# Mutations at the interface between a nanobody and GTP cyclohydrolase I

The target was GTP cyclohydrolase I from Calditrichota, possibly a single domain of it, with the sequence: MADDLIVIRDIPFYSLCEHHLLPFFGKVHLAYIPRQNKVSGFSAITRLVDIFSRRLQIQERLTRQIANALMQFLDPRGVLVIVDAQQLCVSMRGTKKDSVRTVTRATRGEISPDCLPLLGFKTS

The starting binder was a nanobody (VHH), with the sequence: QVQLQESGGGLVQAGGSLRLSCVASGRITSDNPMVWFRQAPGKERKFVAAIPRTGTMYAESVKGRFTISRDNAKNTVHLQMNSLKPEDTAVYYCHSVNLNSDEQYWGKGTQVTVSS

A model of the two together, with the target as the first chain:
């Protein structure tokens, strides 16, 4: 069966926005459909997320870079990456709970957004 | 609840060194980022250095002069500041985030004054 779906949720990340040098942090969620049973361990994928996070970033670019790297690393049929983050620039002056969240998504190859509920997001 | 306490600030001549420490109380793991910011009088709080789960990050203005390190056994992060300049004068704040709950933690700050 060539349509197995692998989902990895709640990968924590912390990065620094290159425009204002302010933190953004949250979770990376991803799914991929392996080709010829080529799969990866959880730690390799989390290391890949960490590599792109520990540099100056823009959230949209981080999302795309993770998707592209997964396509190169795993050669999957398709990949979906979601980054759900708090942008600290809104909360730097305030208390712990007054932050705005931004969600970005990148899709490569053949993967359906119908997998979004498995990542904790509703399809619309 | 996590509390962060900075120490090691003080007055130093330009070219000198200081070592800041930040001790965390409560449940901080090696997965939580530890970050230093600084705030000069009349200025916005600015990033200095971070030690996330792996690796280190530095503001360009401090690369080569400052080194961030972490001692997980003591729940402590350090900022070694060498070749200090008057421009480094600021209150230095320790910061962390619980990446599961999104709760942010800030210390009260420690004053660093670099005299020319």
């Amino acid at each position: 069966m060539a349509d197995d779906l692998i989902v990895i949720r709640d990968i924590p990340f912390y990065s620094l926005c290159e425009h204002h040098l302010l933190p953004f942090f949250g979770k990376v969620h991803l799914a991929y459909i392996p080709r010829q049973n080529k799969v990866s361990g959880f730690s390799a994928i989390t290391r890949l997320v960490d590599i792109f996070s520990r540099r100056l970033q823009i959230q949209e670019r981080l999302t795309r870079q993770i998707a592209n790297a997964l396509m190169q690393f795993l050669d999957p049929r398709g990949v979906l990456v979601i980054v759900d983050a708090q942008q600290l620039c809104v909360s730097m002056r305030g208390t712990k709970k007054d932050s705005v969240r931004t969600v970005t998504r990148a899709t490569r190859g053949e993967i359906s957004p119908d997998c979004l509920p498995l990542l904790g997001f509703k399809t619309s | 609840q996590v509390q962060l306490q900075e120490s090691g600030g003080g007055l130093v001549q330009a070219g000198g060194s200081l070592r800041l420490s930040c001790v965390a109380s409560g449940r901080i793991t090696s997965d939580n980022p530890m970050v230093w910011f600084r705030q000069a009088p009349g200025k916005e709080r600015k990033f200095v250095a971070a030690i996330p789960r792996t690796g280190t990050m530095y503001a360009e203005s401090v690369k080569g002069r400052f080194t961030i390190s972490r001692d997980n056994a003591k729940n402590t992060v350090h900022l070694q500041m060498n070749s200090l300049k008057p421009e480094d004068t600021a209150v230095y704040y320790c910061h962390s985030v619980n990446l599961n709950s999104d709760e942010q933690y800030w210390g009260k700050g420690t004053q660093v004054t670099v005299s020319s």

The site lay mainly on the target's strands and loops, where Pro12, Tyr14, Leu16, Pro23, Phe25 and Leu88 offered largely nonpolar surface and Lys27, Arg54 and Arg101 supplied positive charge. The nanobody met it with all three CDRs and part of its framework. Residues are numbered sequentially along each chain, not by an antibody scheme.

All structures and outcomes here were computed rather than measured, and remain unverified predictions. Each mutant was made from, and compared with, the best design up to that point, called the working design.

## 1. Positions 33 and 54

With glutamate in place of the binder's Pro33 and serine in place of its Thr54, the modelled interaction got weaker. Pro33, in CDR1, had rested against target Tyr14, while Thr54, in CDR2, had hydrogen-bonded to target Arg54. The mutant could not be placed reliably on the target. A long, charged side chain may sit poorly beside the tyrosine ring, but the two mutations were not separated.

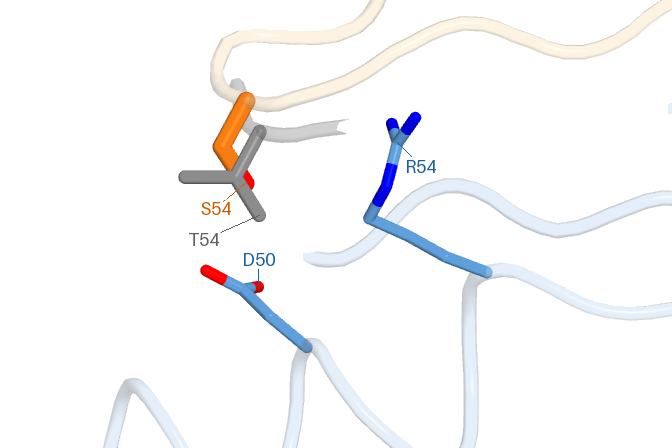
Serine in place of binder Thr54 near target Asp50 and Arg54, with the old side chain gray, the new one orange and the target's residues blue. Only one of the repeated predictions is pictured each time, with dashes for its possible hydrogen bonds; the discussion ignores those that don't recur across predictions.

## 2. Positions 54 and 100

Serine in place of binder Thr54, now paired with arginine in place of Asn100 in CDR3, left the modelled interaction about the same. Serine retained a hydroxyl and the hydrogen bond to target Arg54, and arginine, like asparagine, only grazed target Lys27. Binder Gln104 lost its hydrogen bond to target Ser91. The tolerance of serine here suggested that glutamate had been the likelier problem in the first mutant.

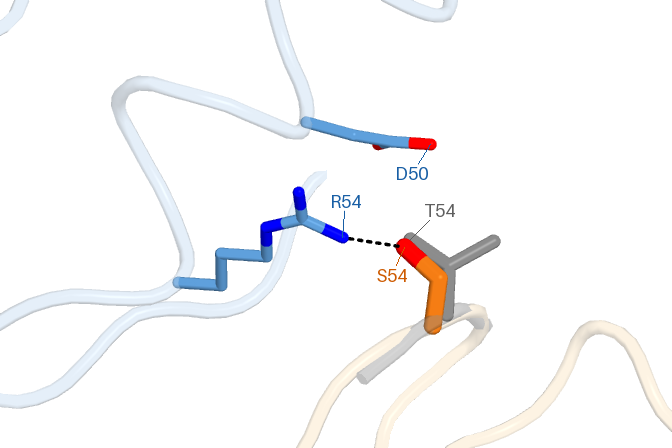
Serine in place of binder Thr54, shown with target Asp50 and Arg54.

## 3. Positions 33 and 100

Glutamine in place of both Pro33 and Asn100 of the binder made the modelled interaction much weaker. No dependable binding orientation emerged. Since Asn100 had made little contact and arginine had been accepted there, suspicion again fell on position 33: a long polar side chain, even uncharged, may be unsuitable against target Tyr14.

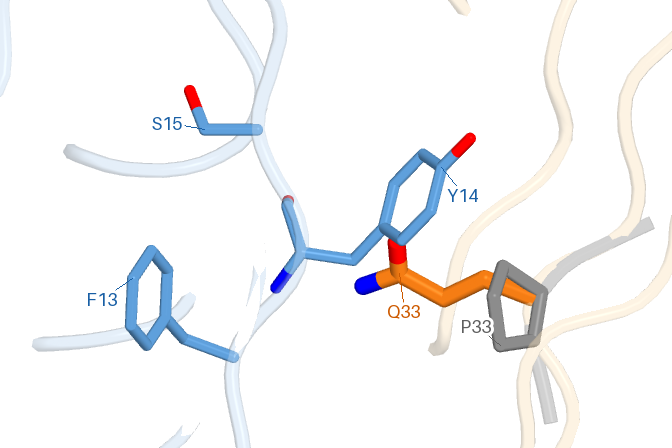
Glutamine in place of binder Pro33, laid onto the earlier design's pose beside target Phe13, Tyr14 and Ser15.

## 4. Position 104

The modelled interaction got weaker with isoleucine in place of Gln104 in CDR3, and the binder's placement became uncertain. Glutamine had lain against target Phe25 and Leu88 and hydrogen-bonded to Ser91. That bond had already proved dispensable in the second mutant, so the difficulty may have been shape, isoleucine being branched and less adaptable.

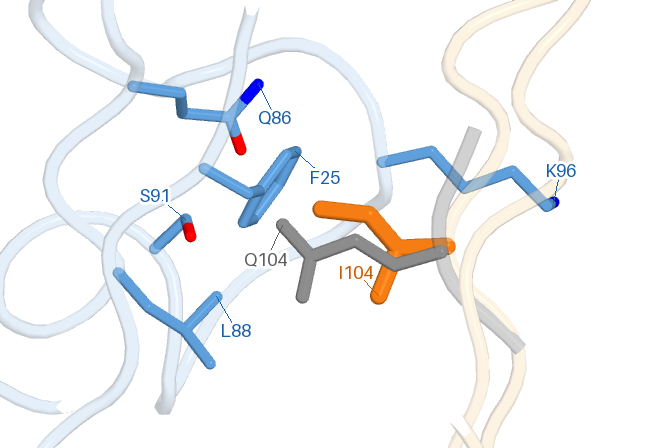
Isoleucine in place of binder Gln104, laid onto the earlier design's pose near target Phe25, Leu88 and Ser91.

## 5. Positions 99 and 104

Alanine in place of Leu99 and tryptophan in place of Gln104, both in CDR3, weakened the modelled interaction. Leucine had touched target Pro12 and Phe25, its backbone hydrogen-bonding to Lys27; the mutant had no trustworthy pose from which to read new contacts. Position 104 may disfavor bulky hydrophobic residues, though a cost from shortening leucine could not be excluded.

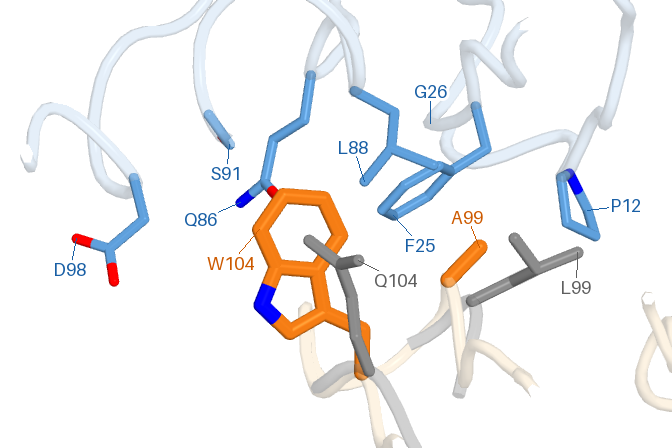
Tryptophan in place of binder Gln104 and alanine in place of Leu99, with target Pro12, Phe25, Leu88 and Ser91.

## 6. Position 102

With glutamate in place of Asp102 in CDR3, the modelled interaction got much stronger. Aspartate had contacted target Phe25 and formed a salt bridge with Arg101. Glutamate kept both, and added a salt bridge with Lys27 and a hydrogen bond to Gln86. Its extra methylene probably carried the same charge to where these partners could share it.

Nearby, binder Val97 and Leu99 reached target Tyr14, and the backbone of Asn100 bonded to Lys27. The gain came despite the loss of hydrogen bonds from binder Arg53 to the target's Pro12 backbone and from Gln104 to target Ser91, and of Leu99's contact with Phe25. This mutant became the working design.

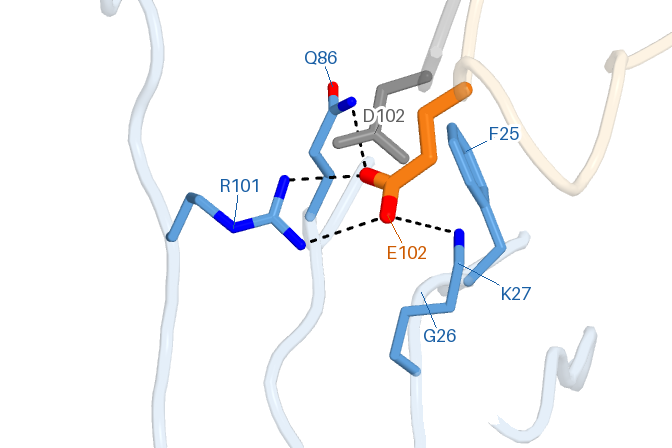
Glutamate in place of binder Asp102, among target Phe25, Lys27, Gln86 and Arg101.

## 7. Positions 33 and 35

Alanine in place of Pro33 and threonine in place of Val35, both in CDR1, strengthened the modelled interaction. Both original residues had leaned on target Tyr14. Alanine preserved that contact, while threonine, shaped like valine but bearing a hydroxyl, hydrogen-bonded to the tyrosine. Binder Ala50 and Pro52 also closed on Tyr14 and Phe37 reached target Val90, although Phe47 left target Leu21 and Leu99 left Pro12.

A closer fit around the tyrosine plausibly explained the gain, but neither mutation could be credited alone. Both were carried forward.

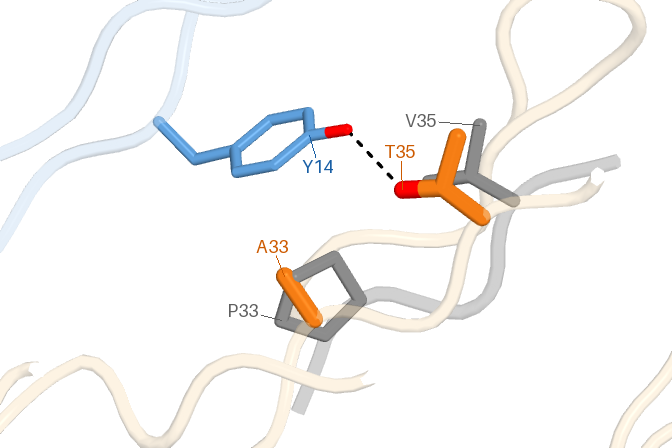
Alanine in place of binder Pro33 and threonine in place of Val35, beside target Tyr14.

## 8. Position 57

Tryptophan in place of Met57 in CDR2 made no appreciable difference to the modelled interaction. It covered target Tyr14, Leu16 and Arg54, as methionine had, and extended to Ser53. There was evidently room for a larger side chain but no predicted reward, and methionine stayed.

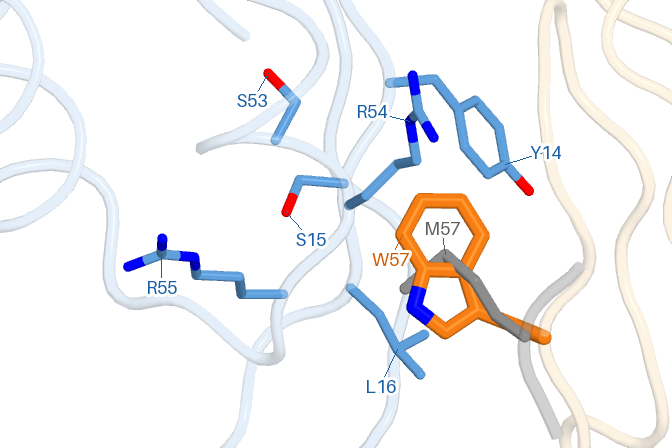
Tryptophan in place of binder Met57, with target Tyr14, Leu16, Ser53 and Arg54.

## 9. Positions 99 and 103

When CDR3 carried tyrosine in place of Leu99 and threonine in place of Glu103, the modelled interaction got weaker. Tyrosine kept leucine's contact with target Tyr14 and the backbone bond to Lys27, and also touched Pro12, while binder Phe47 regained target Leu21. Neither residue at position 103 engaged the target steadily. The contacts did not explain the decline.

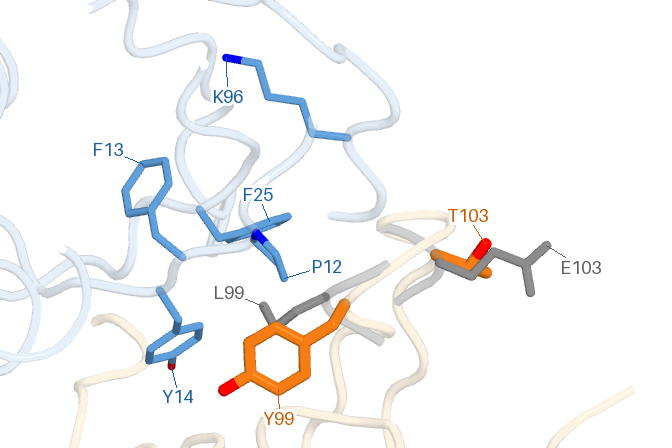
Tyrosine in place of binder Leu99 and threonine in place of Glu103, with target Pro12, Tyr14, Phe25 and Lys96.

## 10. Positions 53 and 99

The modelled interaction held roughly steady with aspartate in place of Arg53 in CDR2 and glycine in place of Leu99 in CDR3. Arginine had rested on target Pro12, whereas aspartate only brushed target Arg54. Glycine gave up the contact with Tyr14 but retained the backbone bond to Lys27. Unless the mutations offset each other, the backbone at position 99 mattered more than leucine's side chain.

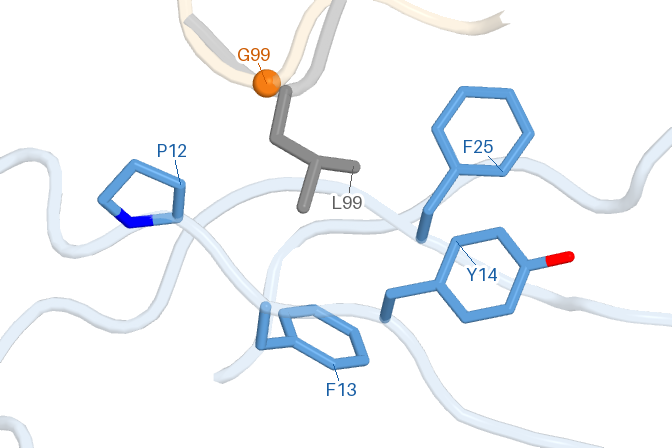
Glycine in place of binder Leu99, near target Pro12, Phe13, Tyr14 and Phe25.

## 11. Position 99

On its own, tyrosine in place of binder Leu99 made the modelled interaction weaker. The ring added contacts with target Pro12 and Phe13 while keeping Tyr14 and the backbone bond to Lys27. Tyrosine was thus sufficient for a decline like that of the ninth mutant, despite touching more of the target. A large, rigid ring may fit this spot awkwardly.

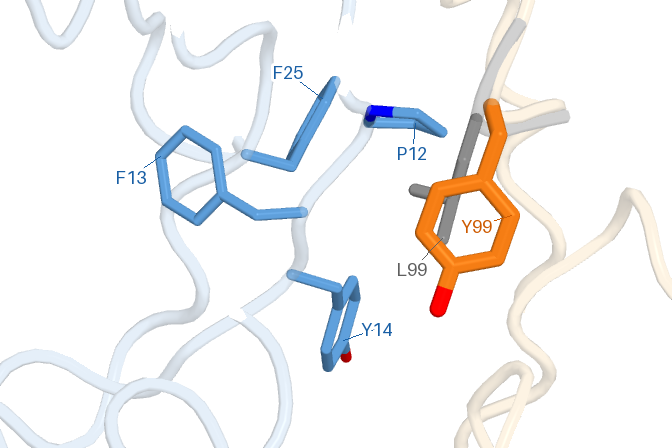
Tyrosine in place of binder Leu99, with target Pro12, Phe13, Tyr14 and Phe25.

## 12. Positions 50 and 57

Serine in place of Ala50 and alanine in place of Met57, both in CDR2, gave a weaker modelled interaction. Serine still met target Tyr14, and binder Phe47 picked up target Leu21. Alanine, however, hardly reached Leu16, where methionine had spanned target Tyr14, Leu16 and Arg54. This lost coverage was the likelier cause, consistent with the tolerance of tryptophan, although serine may have contributed.

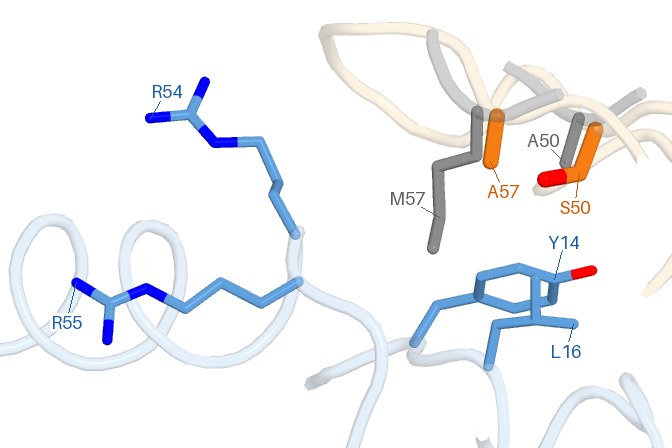
Alanine in place of binder Met57 and serine in place of Ala50, with target Tyr14, Leu16, Arg54 and Arg55.

## 13. Position 52

Tyrosine in place of Pro52 in CDR2 left the modelled interaction essentially unchanged. Either residue lay against target Tyr14. In the mutant, binder Met57 exchanged target Leu16 for Ser15, and binder Arg53 came close to the like charge of target Arg54, which may have cancelled any benefit of the larger ring.

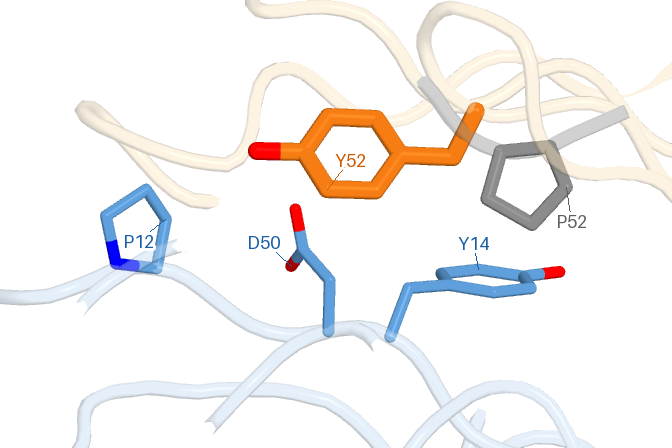
Tyrosine in place of binder Pro52, near target Pro12, Tyr14 and Asp50.

## 14. Positions 54 and 100

With proline in place of binder Thr54 and lysine in place of Asn100, the modelled interaction got stronger. Proline, lacking threonine's hydroxyl, hydrogen-bonded to target Arg54 through its backbone, and lysine kept asparagine's backbone bond to target Lys27. Proline may have steadied CDR2, but the contacts offered no clear explanation and neither mutation was tested alone. Both entered the working design.

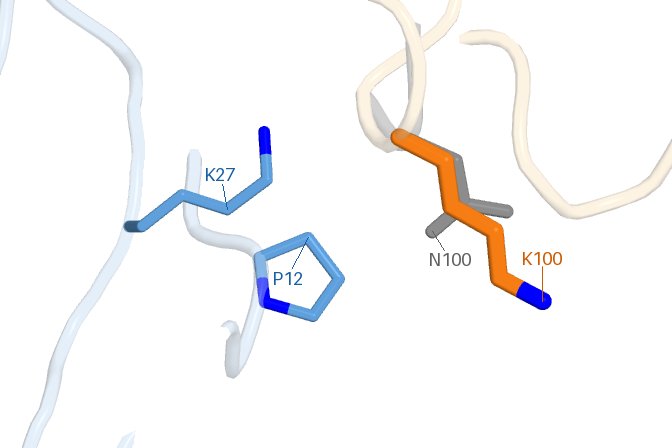
Lysine in place of binder Asn100, with target Pro12 and Lys27.

## 15. Positions 100 and 102

Aspartate in place of Lys100 and glycine in place of Glu102 in CDR3 weakened the modelled interaction. Aspartate formed a salt bridge with target Lys27 where lysine had made a backbone bond. Glycine kept only a marginal contact with Gln86, giving up glutamate's hydrogen bond there, its salt bridges with Lys27 and Arg101, and its contact with Phe25. An acid at position 100 apparently could not substitute for the one at 102.

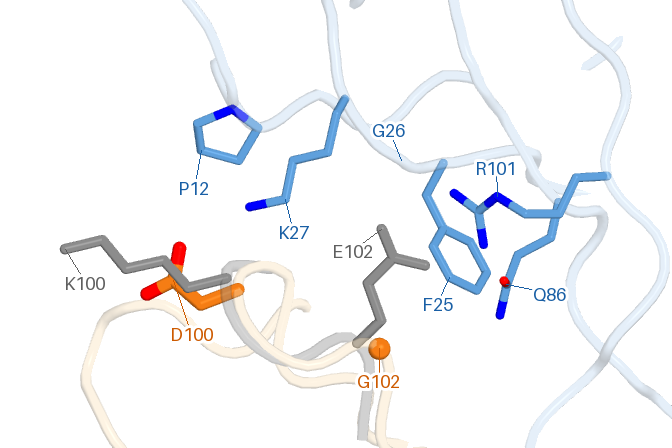
Glycine in place of binder Glu102 and aspartate in place of Lys100, with target Phe25, Lys27, Gln86 and Arg101.

## 16. Position 99

The modelled interaction got much weaker with phenylalanine in place of binder Leu99. In the working design, leucine now nestled against target Phe13, Tyr14 and Phe25; phenylalanine abandoned these for Pro12. Its own backbone bond to Lys27 survived, but that of neighboring Lys100 was lost, and a new salt bridge between binder Arg53 and target Asp50 did not compensate. As with tyrosine, the ring seemed ill suited, here perhaps disturbing the loop.

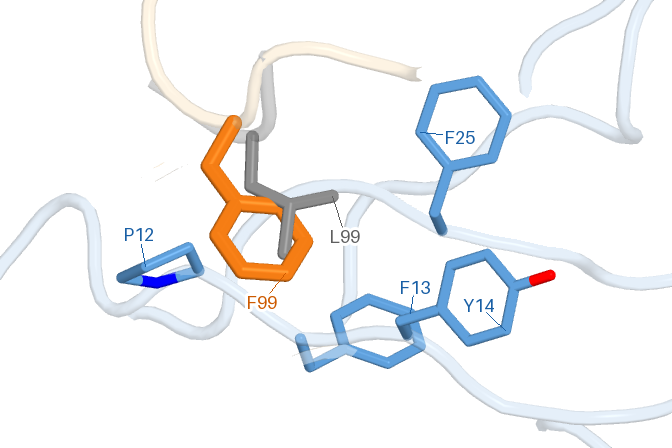
Phenylalanine in place of binder Leu99, with target Pro12, Phe13, Tyr14 and Phe25.

## The final design and the target's preferences

The best design overall was the fourteenth mutant, with the sequence: QVQLQESGGGLVQAGGSLRLSCVASGRITSDNAMTWFRQAPGKERKFVAAIPRPGTMYAESVKGRFTISRDNAKNTVHLQMNSLKPEDTAVYYCHSVNLKSEEQYWGKGTQVTVSS

It differed from the start by carrying Ala33, Thr35, Pro54, Lys100 and Glu102. Its interface was predicted with confidence, and its modelled interaction was much stronger than the starting nanobody's.

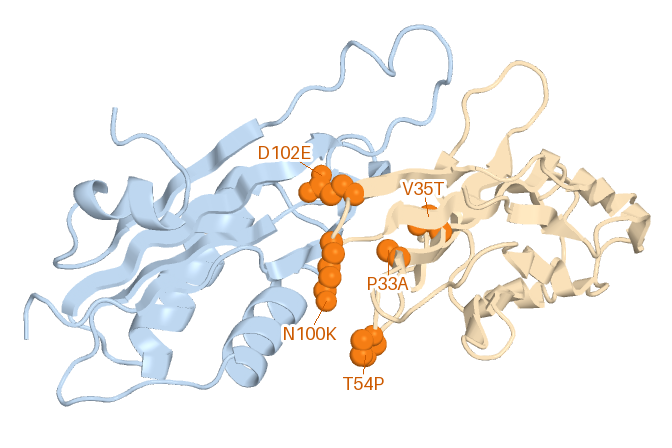
The whole final complex, with the target pale blue, the binder pale orange and the side chains that differ from the start as orange spheres.

The predictions most clearly favored glutamate at binder position 102, an acid long enough to join target Lys27, Arg101 and Gln86. Around target Tyr14, they favored a compact residue at 33 together with a hydrogen-bonding threonine at 35, and a sizeable hydrophobic residue at 57 that also covered Leu16. Proline at 54 and lysine at 100 were favored as a pair, bonding through their backbones to target Arg54 and Lys27. Leucine suited position 99, whose backbone also held Lys27. Binder Phe37, Phe47, His95, Val97 and Trp106, never varied, completed the cover of the target's nonpolar surface.

The predictions argued against aromatic rings at 99 and against isoleucine replacing glutamine at 104. Less certainly, because these mutations came in pairs, they disfavored long polar residues at 33, tryptophan at 104, and cutting back the side chain at 57 or 102.